# Shaping a minibinder against a helix-turn-helix regulator

The surface covered by this binder was largely helical: one long helix offering an exposed phenylalanine and a run of small side chains, with a tryptophan-bearing helix and a short loop beside it. It belongs to a helix-turn-helix transcriptional regulator from Alphaproteobacteria.

Target sequence: MKKLLPTKAVREICGISEMTLWRWLHDDGLGFPKPVVIRNRRYWDADHIEAFRARVFRTALHGAQDAGRRAAS

Starting binder, 87 residues: SLRQYKLILIKMIKIGMKLTDPKVRRKLRKIKRKIKRAKSKKELIKVAEEMKKLLEKLKKEDKEFKWIFSGMESIVNKLLKQIKAEQ

In silico complex, binder last:
């Protein structure tokens, strides 16, 4: 079942201020999930938020391997 | 290899700097410099242990970003284990 989180819940789960959430949303290299807008309010897929938290530092491993991965893929 | 370990740690730190606030970023920038300057696996182990202590301190002092520090700590611990096994 898809669970949608409003801004306040996302901020509480991530432990961040609204200004920090704004920075994360505007840093394309960070890959923070984009919200959907429903009746002029922002909502995030809860699974996407959890996936971001689980993967965000794993990109450090992938980025270091990108040159070698190009030859493989 | 020393170069690959440094690269992973530097990218990890850059992510942590993007995720956190200026106070934490300044502390992370200092340790990033030390990682860049390490010229041997032994030196890198010393700096990585220092980073581990910094992350533990930040988790206790800063209620914000705790999961971010834990994520960084996981990578540091994994790399320390690998580097030490090669010694």
């Amino acid at each position: 079942m898809k669970k949608l989180l409003p801004t306040k819940a996302v901020r509480e789960i991530c432990g961040i201020s609204e200004m920090t959430l704004w920075r994360w949303l505007h840093d394309d290299g960070l890959g923070f999930p984009k919200p959907v807008v429903i009746r002029n309010r922002r909502y995030w897929d809860a699974d996407h938020i959890e996936a971001f938290r689980a993967r965000v530092f794993r990109t450090a491993l992938h980025g270091a391997q990108d040159a070698g991965r190009r030859a493989a893929s | 290899s020393l170069r690959q370990y440094k690269l992973i740690l530097i990218k990890m730190i850059k992510i942590g700097m993007k995720l956190t606030d200026p106070k934490v970023r300044r502390k992370l920038r200092k340790i990033k410099r030390k990682i860049k300057r390490a010229k041997s696996k032994k030196e890198l182990i010393k700096v990585a242990e220092e980073m581990k202590k910094l992350l533990e301190k930040l988790k206790k002092e800063d209620k914000e970003f705790k999961w971010i520090f834990s994520g960084m700590e996981s990578i540091v611990n994994k790399l320390l284990k690998q580097i030490k096994a090669e010694q």

All the structures, and every gain, loss or tie, were computed rather than measured.

The binder made most of its contacts through helices 1 and 4. Each variant carried one or two swaps in the binder and was built from, and compared with, the best design so far.

## Helix 1 and the target's aromatic patch

The first variant combined Ile8Val and Leu19Asn in helix 1. Ile8 had rested on target Ala64, while Leu19 had nestled among target Trp24, Leu30, Val56 and Phe57, its backbone hydrogen-bonded to Trp24. The pair was predicted to hurt binding severely. No reliable pose emerged. I suspected the polar amide in a greasy pocket, although this variant could not separate the two swaps.

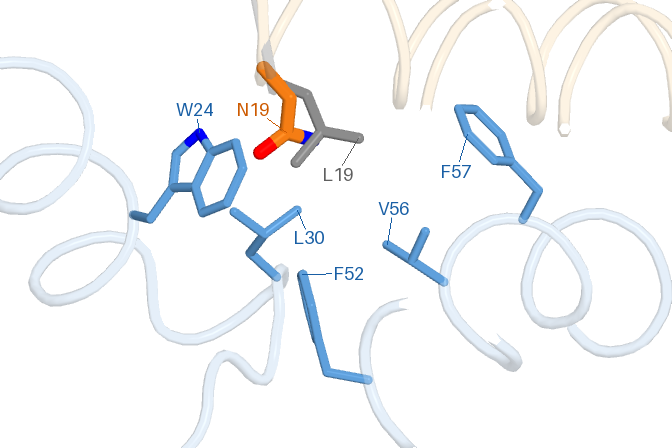
Leu19Asn, overlaid on the earlier pose, with the old side chain gray, the new one orange, and target Trp24, Leu30, Val56 and Phe57 blue. Throughout, dashed lines are the polar contacts of just the one model drawn; the text counts only contacts that most of the models share.

Ile8Asn put an amide in place of the side chain lying on target Ala64. Set against the starting design, it ranked about equally for predicted binding. Asn8 lay against target Gly63 and hydrogen-bonded to its backbone, which may have offset the lost nonpolar contact. Ile8 stayed.

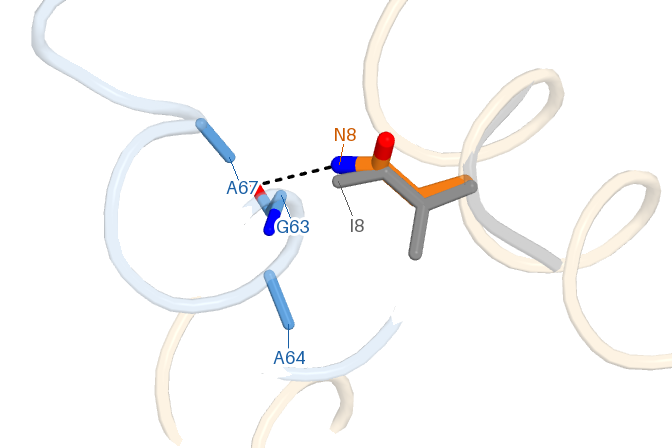
Ile8Asn near target Gly63, Ala64 and Ala67, with the old binder overlaid on the new pose.

Leu19Ser changed only the leucine seated among target Trp24, Leu30, Val56 and Phe57. It appeared to leave the modelled affinity far lower. Again the binder could not be placed with confidence. Serine, like asparagine, presumably could not supply the hydrophobic bulk that this pocket called for.

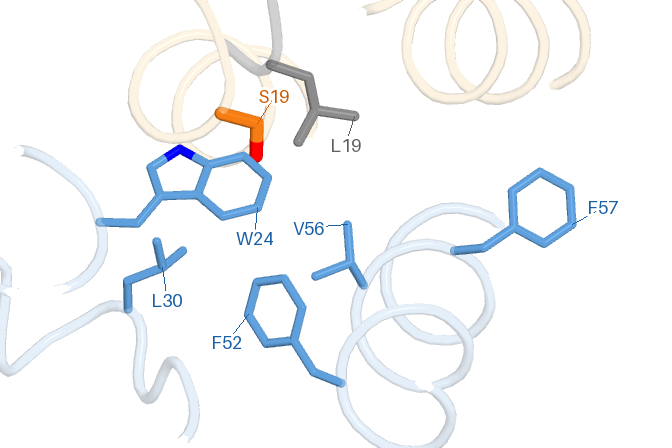
Leu19Ser among target Trp24, Leu30, Phe52, Val56 and Phe57.

Lys11Asn shortened and neutralized a helix 1 side chain that had leaned on target Ala60. In a word, the prediction was neutral. Asn11 still reached Ala60, suggesting that the positive charge was dispensable here. The swap was not kept.

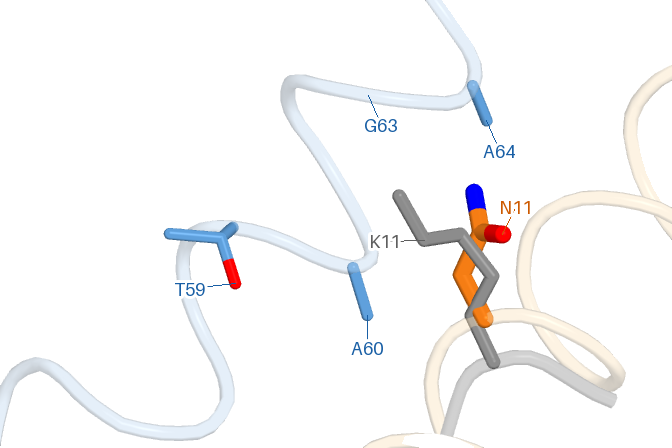
Lys11Asn beside target Thr59, Ala60, Gly63 and Ala64.

## Helix 4 across the target's face

Ile75Trp enlarged a helix 4 residue that had sat against target Phe57. This variant was predicted to hold the target more loosely. Trp75 touched both Phe57 and neighboring Leu61, but binder Leu19 and Ile68 lost contact with Phe57. The Leu19 contact had also vanished in the neutral variants, so my guess was that the bulky ring did its damage by levering Ile68 away.

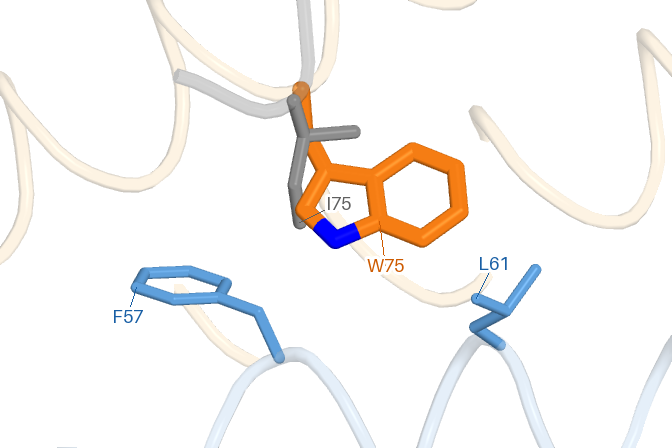
Ile75Trp beside target Phe57 and Leu61.

Trp67Gln replaced a helix 4 ring that had spanned target Cys14, Trp24, Arg53 and Val56 and hydrogen-bonded to the Cys14 backbone. The swap badly hurt computed binding, and no trustworthy pose remained. Glutamine can also donate a hydrogen bond, so the missing ingredient was probably the broad, rigid indole.

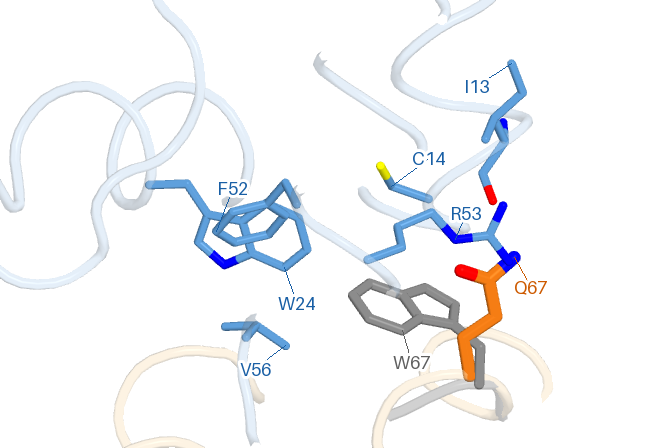
Trp67Gln, overlaid on the earlier pose, with target Cys14, Trp24, Arg53 and Val56.

Farther along helix 4, Lys78Ile replaced a lysine that had only grazed target Leu61. Compared with the starting design, still the best so far, it ranked higher for predicted binding and was carried forward. Ile78 settled onto target Ala64 and Gln65, and several contacts shifted elsewhere. A compact nonpolar side chain likely suited this shallow surface better than a flexible, charged one.

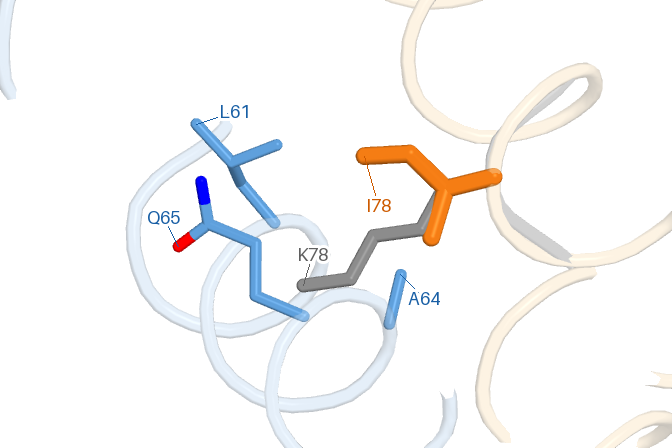
Lys78Ile near target Leu61, Ala64 and Gln65, with the old binder overlaid on the new pose.

## Along the target's long helix

Ile15Thr altered a helix 1 residue that by then lay on target Val56 and Phe57. The expected affinity came out higher, and the swap was kept. Thr15 touched the same two residues, while binder Ile8 picked up target Ala60. The smaller side chain may have let the helix settle, but the contacts gave no clear explanation.

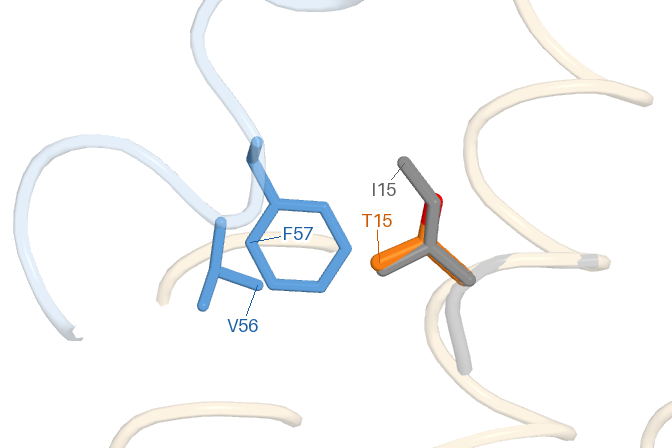
Ile15Thr against target Val56 and Phe57.

Gln82Ala trimmed a helix 4 residue that had contacted target Ala67 and Gly68 and hydrogen-bonded to the Gly68 backbone. My one-word summary of the prediction would be better, and Ala82 was retained. It scarcely reached target Ala67, Gly68 and Ala71, but binder Glu86 now met Ala71. Perhaps the exposed hydrogen bond had been worth little, and less bulk let the helices fit more comfortably.

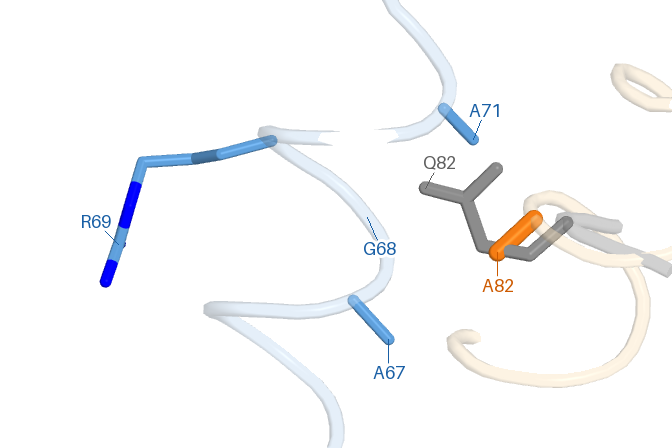
Gln82Ala opposite target Ala67, Gly68 and Ala71.

## The target's loop and the margins of the interface

Glu64Phe and Gly71Tyr came together. Glu64, in the loop before helix 4, had touched target Ile16 and Ser17 and hydrogen-bonded to Ser17 and Thr20; Gly71, in helix 4, had just brushed target Phe57. This pair was modelled as gripping the target more tightly, and both swaps went forward.

Phe64 lay across target Gly15, Ile16 and Ser17, Tyr71 met target Phe57, and binder Leu19 regained its own contact with Phe57. Added nonpolar packing plausibly outweighed the lost hydrogen bonds, though this variant alone could credit neither swap.

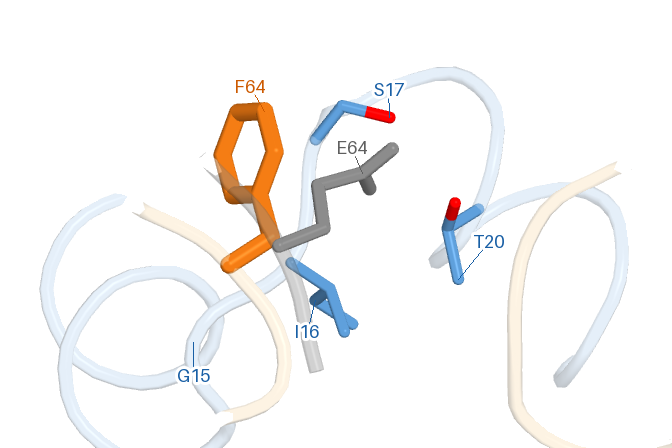
Glu64Phe beside target Gly15, Ile16, Ser17 and Thr20.

Lys11Ala cut back the helix 1 lysine, which by then rested on target Thr59. The change was computed to hurt binding greatly. The binder adopted a different pose, with Ala11 hardly reaching target Gly63 and Ala67. Since asparagine had been tolerated, albeit in an earlier design, I inferred that this position needed some reach more than it needed a charge.

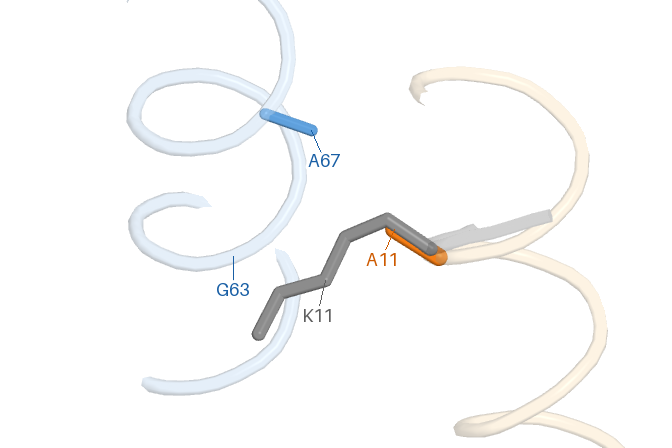
Lys11Ala near target Gly63 and Ala67, with the old binder overlaid on the new pose.

Ala85Val added bulk near the end of helix 4, where alanine had skimmed target Ala71. Against the best design so far, it ranked about level for predicted binding and was not adopted. Val85 made fuller contact with Ala71, apparently too peripheral to matter.

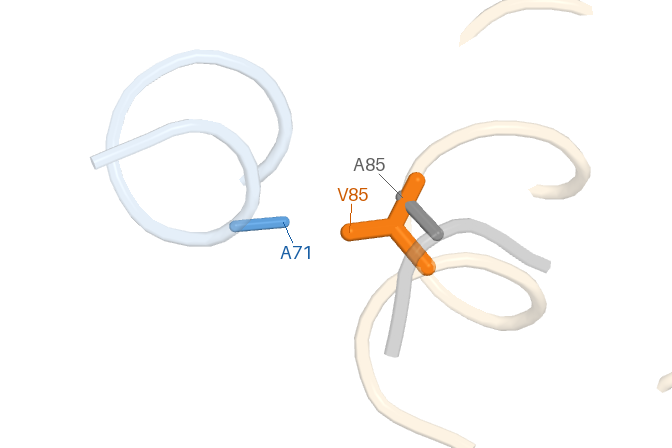
Ala85Val next to target Ala71.

Tyr71Asp exchanged the binder ring lying on target Phe57 for a short acid. That seemed to leave predicted affinity about where it was, and Tyr71 stayed. Asp71 still touched Phe57, which suggested that the contact did not need an aromatic partner.

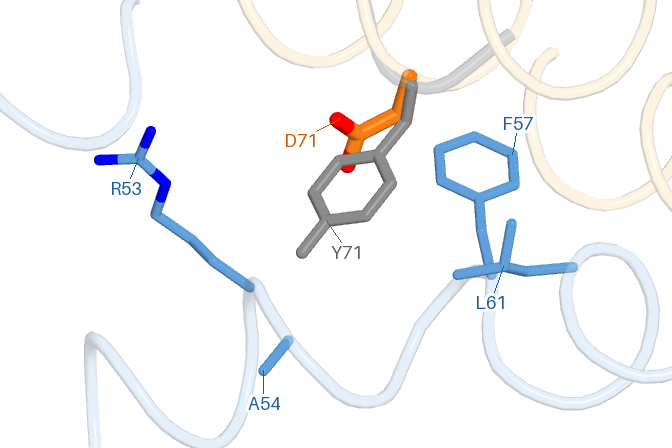
Tyr71Asp with target Arg53, Ala54, Phe57 and Leu61.

Tyr71Gln put an uncharged amide at the same spot over target Phe57. The word for this prediction was neutral, so tyrosine again remained. Gln71 also kept the Phe57 contact, as might be expected of a partly exposed position that accepts varied chemistry.

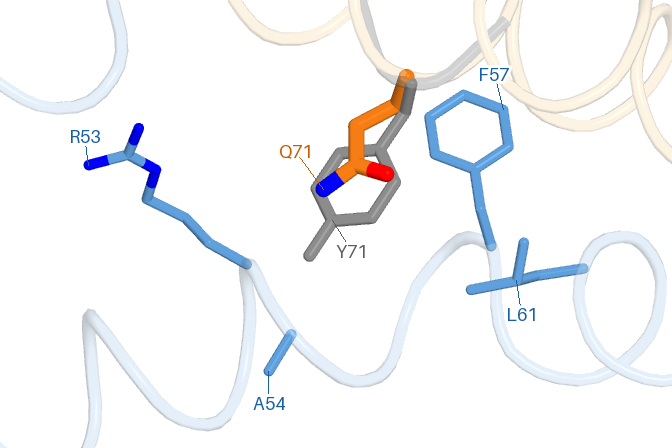
Tyr71Gln with target Arg53, Ala54, Phe57 and Leu61.

Phe64Glu restored the binder's original glutamate where the ring had covered target Gly15, Ile16 and Ser17. As for this reversal, it was predicted to bind more loosely. The hydrogen bonds to target Ser17 and Thr20 returned, but the Gly15 contact went. With Tyr71 unchanged, this isolated a benefit from Phe64, probably because a ring could cover the loop without the cost of stripping water from a charge.

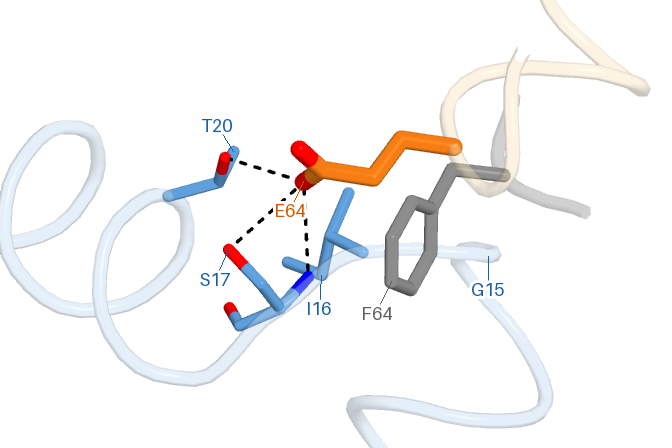
Phe64Glu beside target Gly15, Ile16, Ser17 and Thr20.

Ala85Met lengthened the helix 4 alanine that had lightly touched target Ala71. The swap was essentially neutral for modelled binding and was left out. Met85 reached target Ala71 and Ala72, but as with valine, extra contact at this edge seemed to buy little.

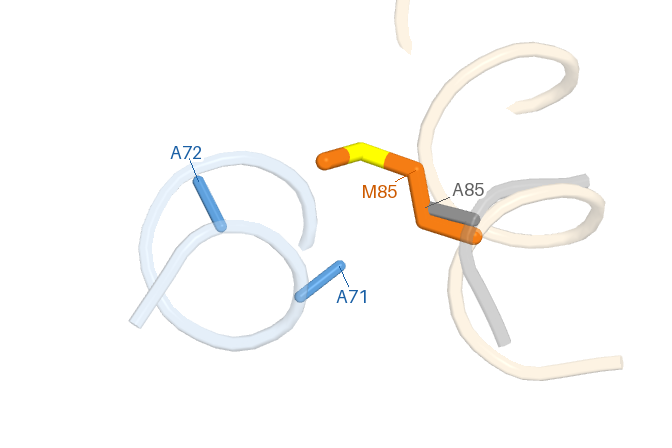
Ala85Met next to target Ala71 and Ala72.

## What this surface asked of a binder

The best design overall carried Ile15Thr, Glu64Phe, Gly71Tyr, Lys78Ile and Gln82Ala. It ranked far above the start for predicted binding, with a confidently modelled interface.

Final sequence: SLRQYKLILIKMIKTGMKLTDPKVRRKLRKIKRKIKRAKSKKELIKVAEEMKKLLEKLKKEDKFFKWIFSYMESIVNILLKAIKAEQ

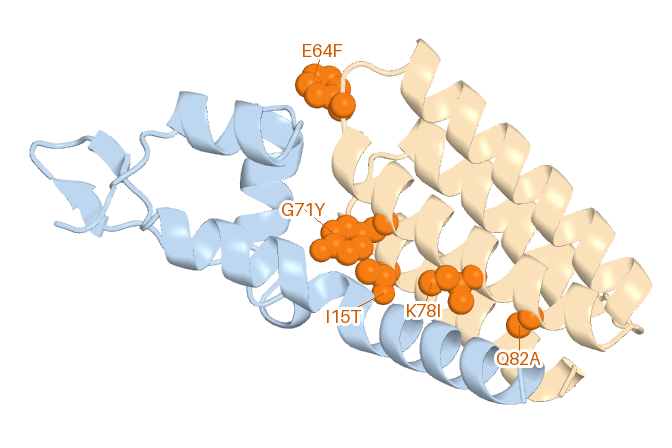
The whole final complex, with the target pale blue, the binder pale orange and the side chains that differ from the start as orange spheres.

The predictions favored two hydrophobic anchors on the binder: Leu19 in the pocket lined by target Trp24, Leu30, Phe52, Val56 and Phe57, and Trp67 against target Cys14, Trp24, Arg53 and Val56. Binder Met12, Ile68, Met72 and Ile75 gathered around target Phe57, though only Ile75 was varied. Beyond that core, the models preferred phenylalanine at binder position 64 over the target's loop, a compact hydrophobe at 78, and the smaller threonine and alanine at 15 and 82.

Binder positions 8, 71 and 85 looked permissive. The predictions argued against small or polar replacements for either anchor, tryptophan's bulk at 75, trimming position 11 to alanine, and giving up the ring at 64 for a glutamate's hydrogen bonds.